Biochemist: The target is a SiaC family regulatory phosphoprotein domain-containing protein from Bacteroidota.

Target sequence: MGGWNGTVGKTMGLDIIKIEPTRVTPQVLFLEGHLEIRGRSISENSTDFFRPLEDWVAAYVEQTEVRTRVVLAFDFINTASTKWVYAIVKRLAQYRNVHEMVSIEWYYEKGDEDQYELGQIIHSFIDCPFIFYETEQT

Starting minibinder: PIFEERSKKEKLEILARAFGYALKDYKGVKIIIVEVDDGYAVEIENLDDEELREFLMTLFEEVINSN

Predicted starting complex, target first:
């Protein structure tokens, strides 16, 4: 920020994104202060699904200054989708004062070591606050 | 939570396992880790998705080139 006197802390004019889950795509809820992706992400066409979400997040990071809770709760996720989740987390890591403003909540089922390890890998490559939550198996 | 404390070889193997499993739906994809004089090289065979290949190689190369 430095000496810049433009608008800071303003609320964005971005539309709310709400996407219902399918057999191969996750549930999404993106609104001011709360970004959530949960469920299964195994679509072969992950680009069409995720590119608008990454674009939304890029605009969000540029246009807002709000504490943001980010919920990432995947039952299953393929590598193509993981690339996009990584890109989204990387955009969030560019948030001004990210260590105060963003909290990534990575949810994993008890005993799902692959899901847990994936979150740890992303966290090791991206400097953004993570909290890991263990859930009961369903 | 100790990925960063792992040896370079262990990090490469963890990445290869994590993403090799997730690539099981891509027929014939192989991730090959080769020990060379001053460290490691990684190759990914039979992955036609160039953006995905570049993503994976970026992660492997970051480990290879770390100190």

Structural biologist: All structures and binding changes here are computed predictions, not laboratory observations.

Biochemist: Phe19, in the binder's first helix, rests against target Thr79, Thr82 and Leu118. Does F19H give the target a stronger partner?

Structural biologist: No, a far weaker one is predicted, with no reliable bound arrangement. Histidine is probably too small and polar for this patch of methyl groups.

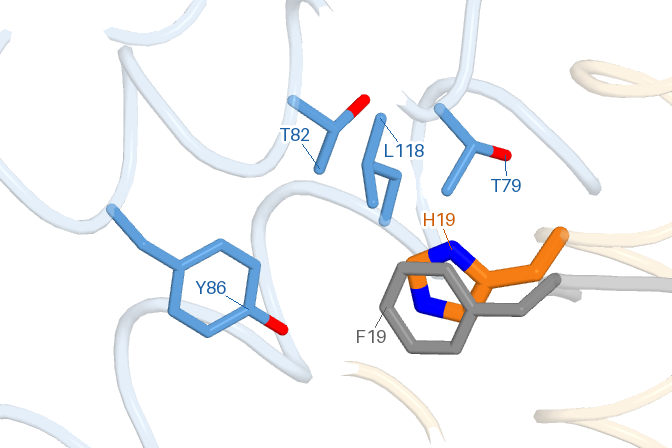
Close-up of F19H, with the old side chain gray, the new one orange, and target Thr79, Thr82, Tyr86 and Leu118 blue. Dashes in these pictures mark polar contacts in a single prediction; the text counts only contacts that most of the models share.

Biochemist: In the binder's second helix, Phe55 meets target Lys83 and Tyr86, and Glu62 meets target Phe125. Would F19L, F55Y and E62D together make a stronger or weaker binder?

Structural biologist: Much weaker, by prediction. The binder cannot be placed with confidence, so contacts cannot tell us which substitution is responsible.

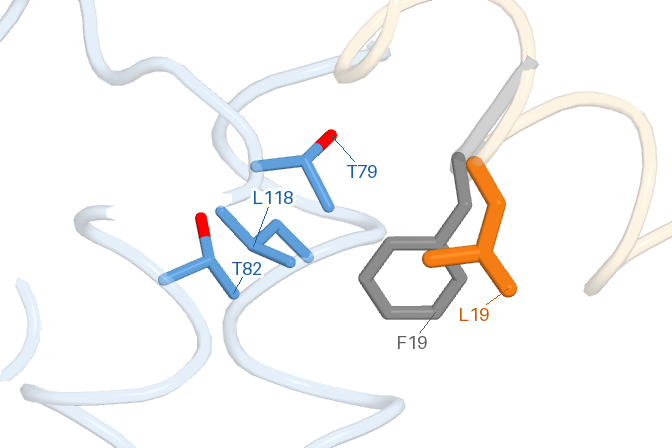
F19L overlaid on the parent's pose, beside target Thr79, Thr82 and Leu118.

Biochemist: Ala18, in the binder's first helix, only grazes target Ile121. Is A18V a gain, loss or wash?

Structural biologist: A large predicted gain, so it enters the parent sequence. Val18 nestles against target Leu118 and Ile121, its extra methyl groups probably filling a hydrophobic gap. Binder Phe3 also reaches target Gln120, while binder Leu15 loses target Phe125.

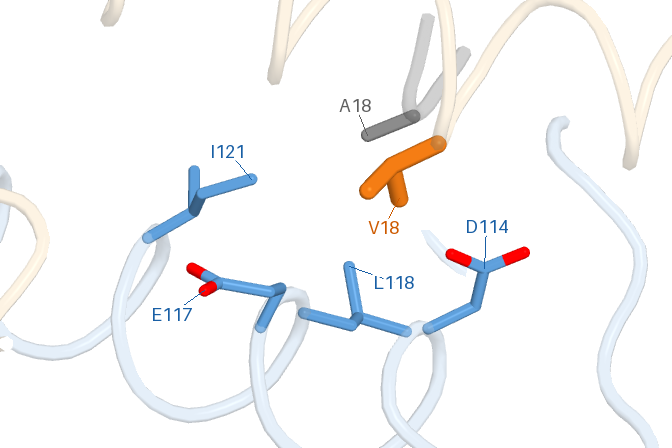
A18V with target Asp114, Glu117, Leu118 and Ile121.

Biochemist: Binder Leu15 touches target Ile121, as Phe19 now does, and binder Ala22 touches target Asn78 and Thr79. How does combining L15V, F19S and A22S compare with the parent sequence?

Structural biologist: It probably underperforms. Val15 and Ser22 preserve their positions' contacts, but Ser19 keeps only a backbone hydrogen bond to target Thr79. Losing the ring is a plausible cause, though this variant doesn't isolate it.

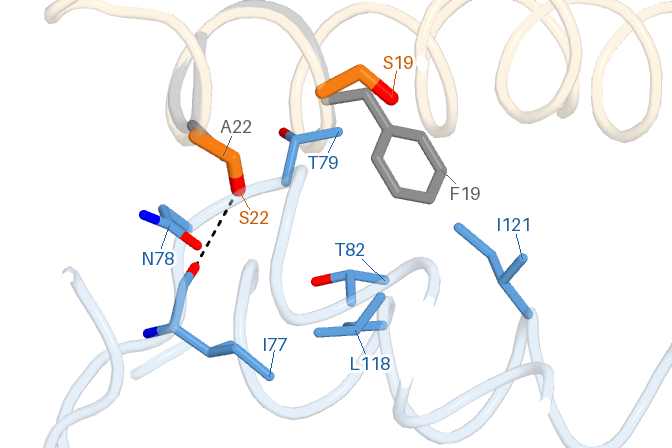
A22S and F19S with target Ile77, Asn78, Thr79, Thr82, Leu118 and Ile121.

Biochemist: Does A22G alone, removing the methyl beside target Asn78 and Thr79, make a stronger partner?

Structural biologist: Yes, a far stronger one in the model, and it is carried forward. Gly22 hydrogen-bonds to target Thr79, including backbone to backbone, and binder Tyr21 reaches target Phe76. Glycine likely lets the end of the first helix approach more closely.

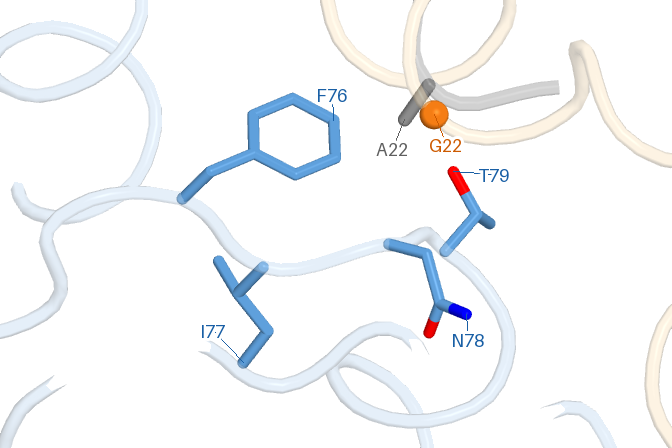
A22G with target Phe76, Ile77, Asn78 and Thr79.

Biochemist: In the binder's loops, Phe3 lies on target Gln120, Ile121 and Ser124, and Asp25 brushes target Ile42. Would F3W and D25L, plus F55Y beside target Lys83 and Tyr86, be stronger or weaker?

Structural biologist: Weaker, as modelled. Trp3 loses target Gln120 but hydrogen-bonds to Ser124, Tyr55 hydrogen-bonds to target Thr82, and Leu25 remains peripheral. Binder Ile2 and Val63 lose contacts, so the new bonds may not repay the disturbed packing.

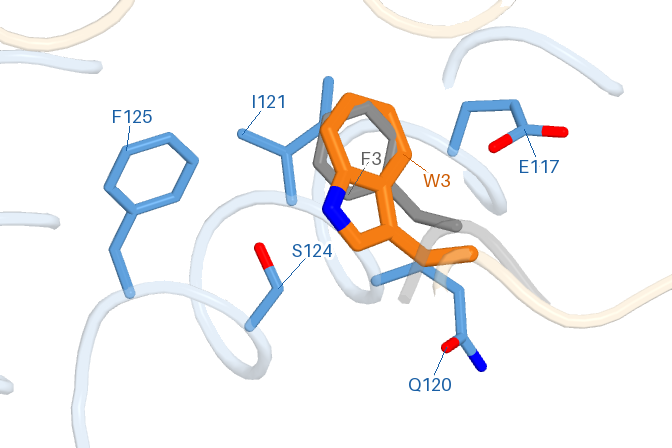
F3W with target Glu117, Gln120, Ile121, Ser124 and Phe125.

Biochemist: Binder Arg17 and Glu51 form salt bridges with target Asp114 and Lys83, respectively. R17K and E51L, with F19L at the hydrophobic patch: gain, loss or wash?

Structural biologist: A large predicted loss, with no trustworthy placement. Both variants containing Leu19 fare badly, suggesting that leucine cannot replace the ring, but each carries other substitutions.

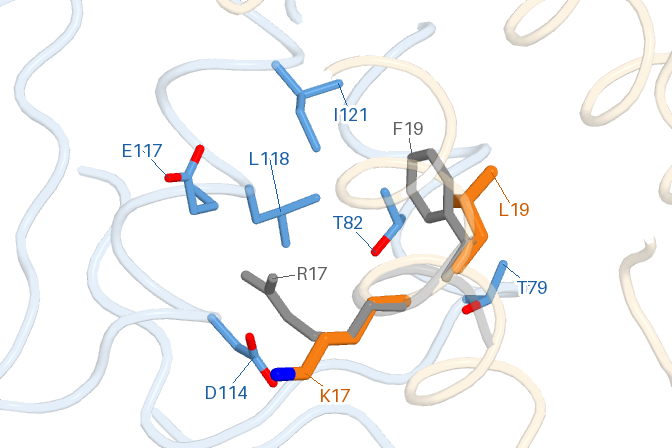
F19L and R17K overlaid on the parent's pose, with target Thr79, Thr82, Asp114, Glu117, Leu118 and Ile121.

Biochemist: How does R17N alone, replacing the first-helix arginine paired with target Asp114, compare with the parent sequence?

Structural biologist: It probably matches it, and Arg17 stays. Asn17 makes no lasting contact, and binder Phe19 loses target Leu118. The salt bridge seems dispensable, perhaps because water competes for both charges.

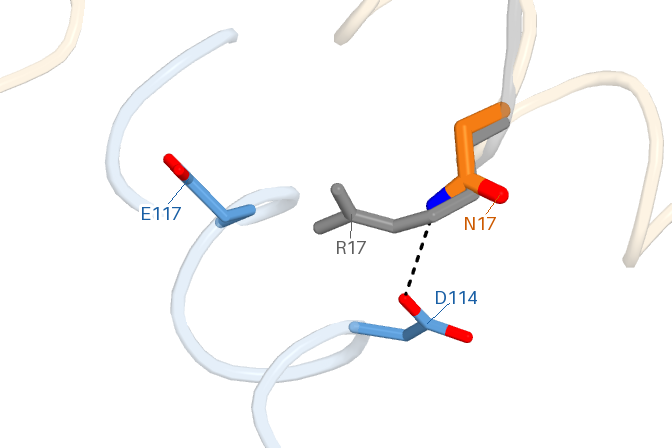
R17N with target Asp114 and Glu117.

Biochemist: Binder Leu23 touches target Thr79, and binder Leu52 touches target Thr79, Ala80 and Lys83. Do L23P and L52P, with F3D near target Ile121, make a stronger partner?

Structural biologist: No, a much weaker one is expected. Asp3 and Pro23 disengage, Pro52 retains only target Ala80, and binder Gly22 loses its backbone-to-backbone bond. Proline may distort the second helix, and aspartate is a poor stand-in for a ring, but their effects aren't separated.

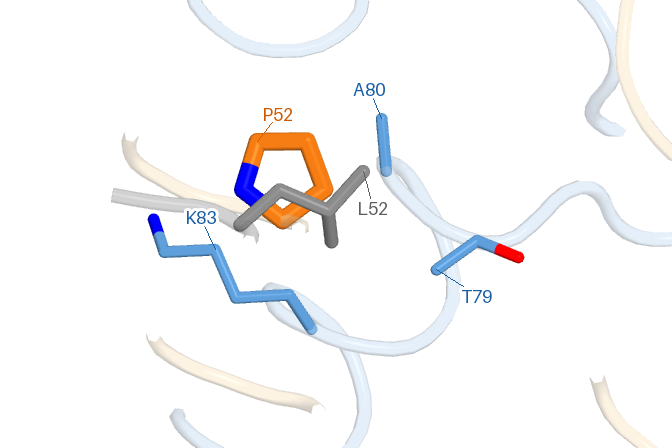
L52P with target Thr79, Ala80 and Lys83.

Biochemist: Binder Ile2 touches target Gln120, Arg6 pairs with target Glu117, and Leu59 sits against target Tyr86 and Phe125. Would I2T, R6M and L59E be stronger or weaker?

Structural biologist: Far weaker in the prediction, with no dependable complex. Placing a charge against two aromatic rings could be costly, as could removing the salt bridge.

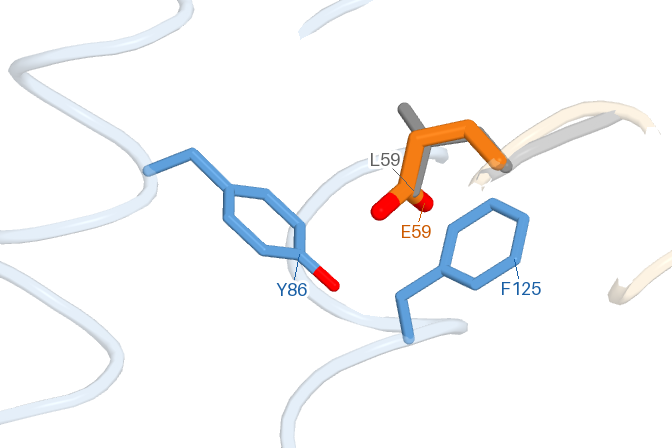
L59E overlaid on the parent's pose, beside target Tyr86 and Phe125.

Biochemist: And I2T by itself, in the loop beside target Gln120: gain, loss or wash?

Structural biologist: A predicted wash, so Ile2 stays. Thr2 still touches target Gln120, which points to R6M, L59E or both as the likely trouble in the previous variant.

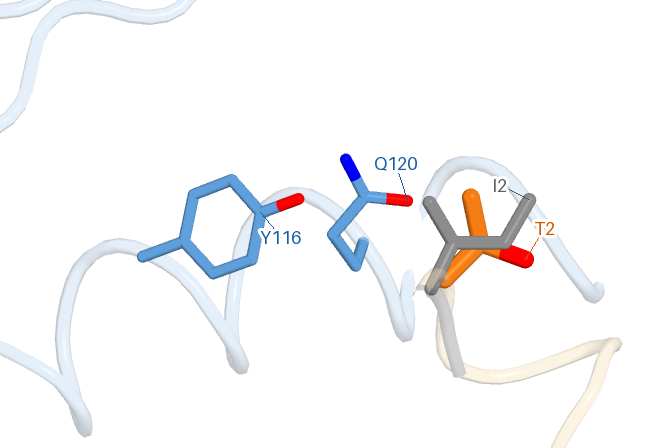
I2T with target Tyr116 and Gln120.

Biochemist: Binder Phe19 spans target Thr79, Thr82, Leu118 and Ile121. How does F19N measure up to the parent sequence?

Structural biologist: It probably falls far short. Asn19 keeps the backbone hydrogen bond and contact with target Thr79 but loses the other three. As with histidine, a smaller polar group seems unable to cover this surface.

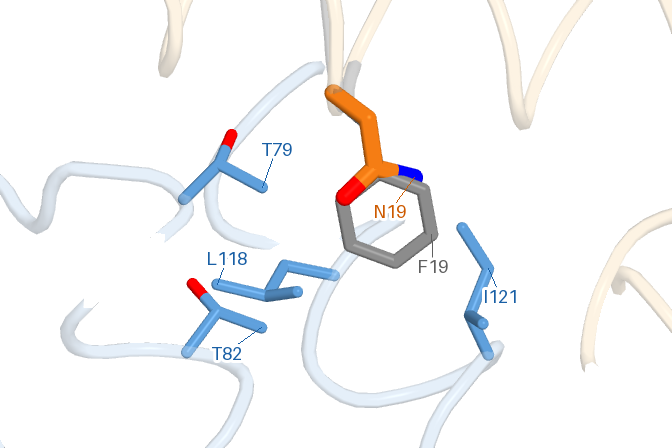
F19N with target Thr79, Thr82, Leu118 and Ile121.

Biochemist: Binder Glu62 leans on target Phe125. Does E62D alone make a stronger partner?

Structural biologist: No, an equivalent one is predicted, and Glu62 stays. Asp62 still reaches the ring, so the extra length appears unimportant.

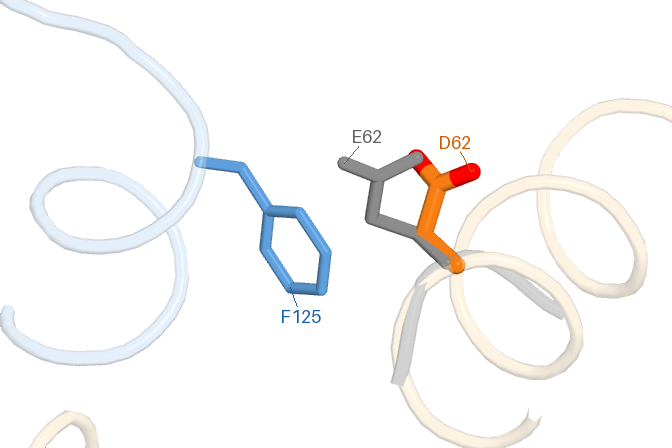
E62D with target Phe125.

Biochemist: Would L52Y, where the binder's second helix meets target Thr79, Ala80 and Lys83, be stronger or weaker?

Structural biologist: Much weaker, as computed. There is no credible arrangement to inspect, but tyrosine may be too bulky so close to the target's helix.

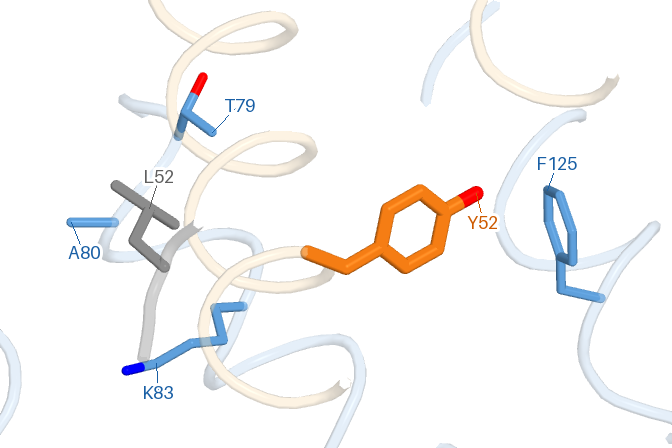
L52Y overlaid on the parent's pose, with target Thr79, Ala80, Lys83 and Phe125.

Biochemist: Binder Phe55 lies against target Lys83 and Tyr86. F55A: gain, loss or wash?

Structural biologist: A large predicted loss. Ala55 keeps target Lys83 but cannot reach Tyr86, and binder Phe19 slips off target Leu118. Contact between the two aromatic rings probably helps anchor the second helix.

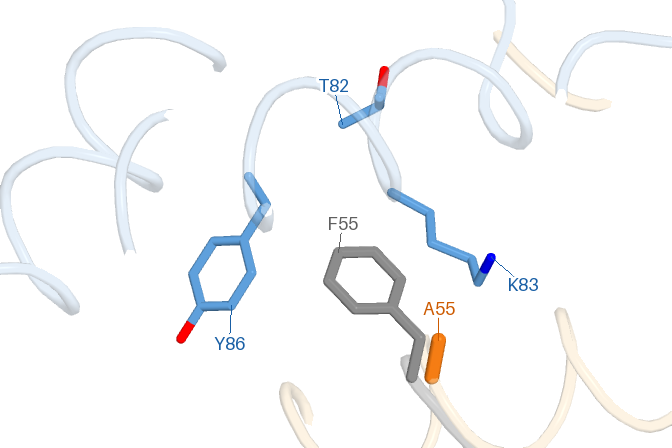
F55A with target Thr82, Lys83 and Tyr86.

Biochemist: Binder Leu15 touches target Ile121, Tyr21 touches target Phe76, and Leu52 touches target Thr79, Ala80 and Lys83. How do L15M, Y21N and L52I together compare with the parent sequence?

Structural biologist: They probably outperform it, and all three are kept. Met15 spans target Ile121 and Phe125, Asn21 hydrogen-bonds to target Asp114, and Ile52 retains only target Ala80. Binder Val18 gains target Asp114 and Phe55 gains target Thr82, while Phe19 loses target Leu118. Methionine's reach or the new bond may help, but no single substitution can be credited.

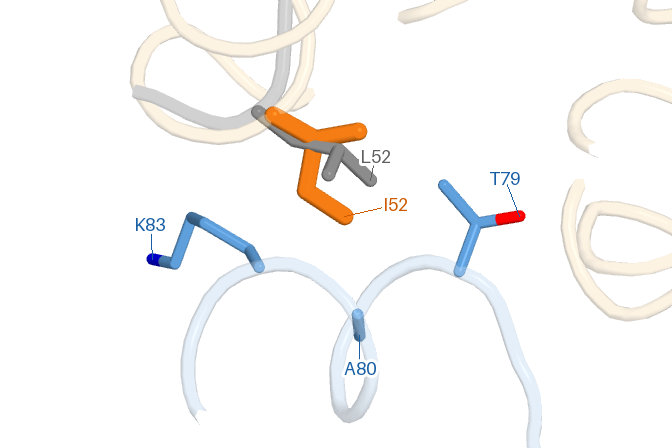
L52I with target Thr79, Ala80 and Lys83.

Biochemist: Binder Phe3 covers target Gln120, Ile121 and Ser124, Val18 meets target Asp114, Leu118 and Ile121, and Val63 meets target Phe125. Do F3N, V18Q and V63I make a stronger partner?

Structural biologist: No, a weaker one is predicted. Asn3 merely skims target Ser124, while Ile63 keeps target Phe125. Gln18 holds both hydrophobic contacts and bonds to the backbone of target Asp114, but binder Asn21 loses its bond to that residue. Trading two nonpolar side chains for amides may be the cost.

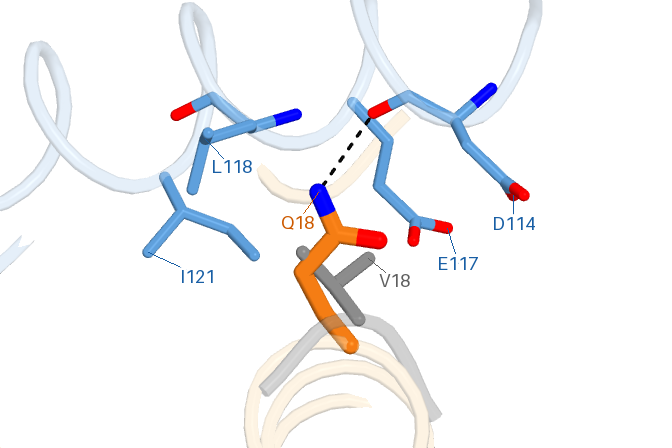
V18Q with target Asp114, Glu117, Leu118 and Ile121.

Biochemist: Which design is best overall?

Structural biologist: The one carrying L15M, A18V, Y21N, A22G and L52I, which is predicted to bind far better than the start, with a confidently modelled interface.

Its sequence: PIFEERSKKEKLEIMARVFGNGLKDYKGVKIIIVEVDDGYAVEIENLDDEEIREFLMTLFEEVINSN

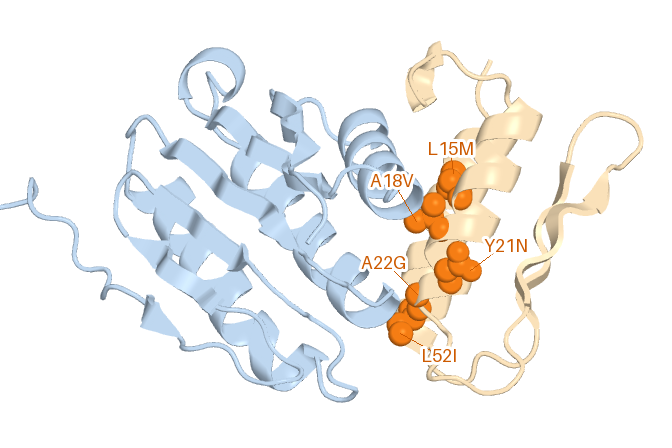
The whole final complex, with the target pale blue, the binder pale orange, and side chains that differ from the start as orange spheres.

Biochemist: So what does this target want from a binder?

Structural biologist: On the binder's first helix, the predictions favor valine at 18 against target Leu118 and Ile121, phenylalanine at 19 against target Thr79 and Ile121, and glycine at 22 for backbone bonding to target Thr79. On the second, they favor an aromatic ring at 55 beside target Tyr86 and a medium aliphatic side chain, leucine or isoleucine, at 52. Binder Phe3, Met15, Asn21 and Leu59 also look useful, though only combined substitutions support them.

Binder positions 2, 17 and 62 tolerate the smaller residues tried singly. The predictions argue against polar residues at 19, a bulky ring at 52 and truncation at 55, and more tentatively against prolines at the interface or a charge at 59.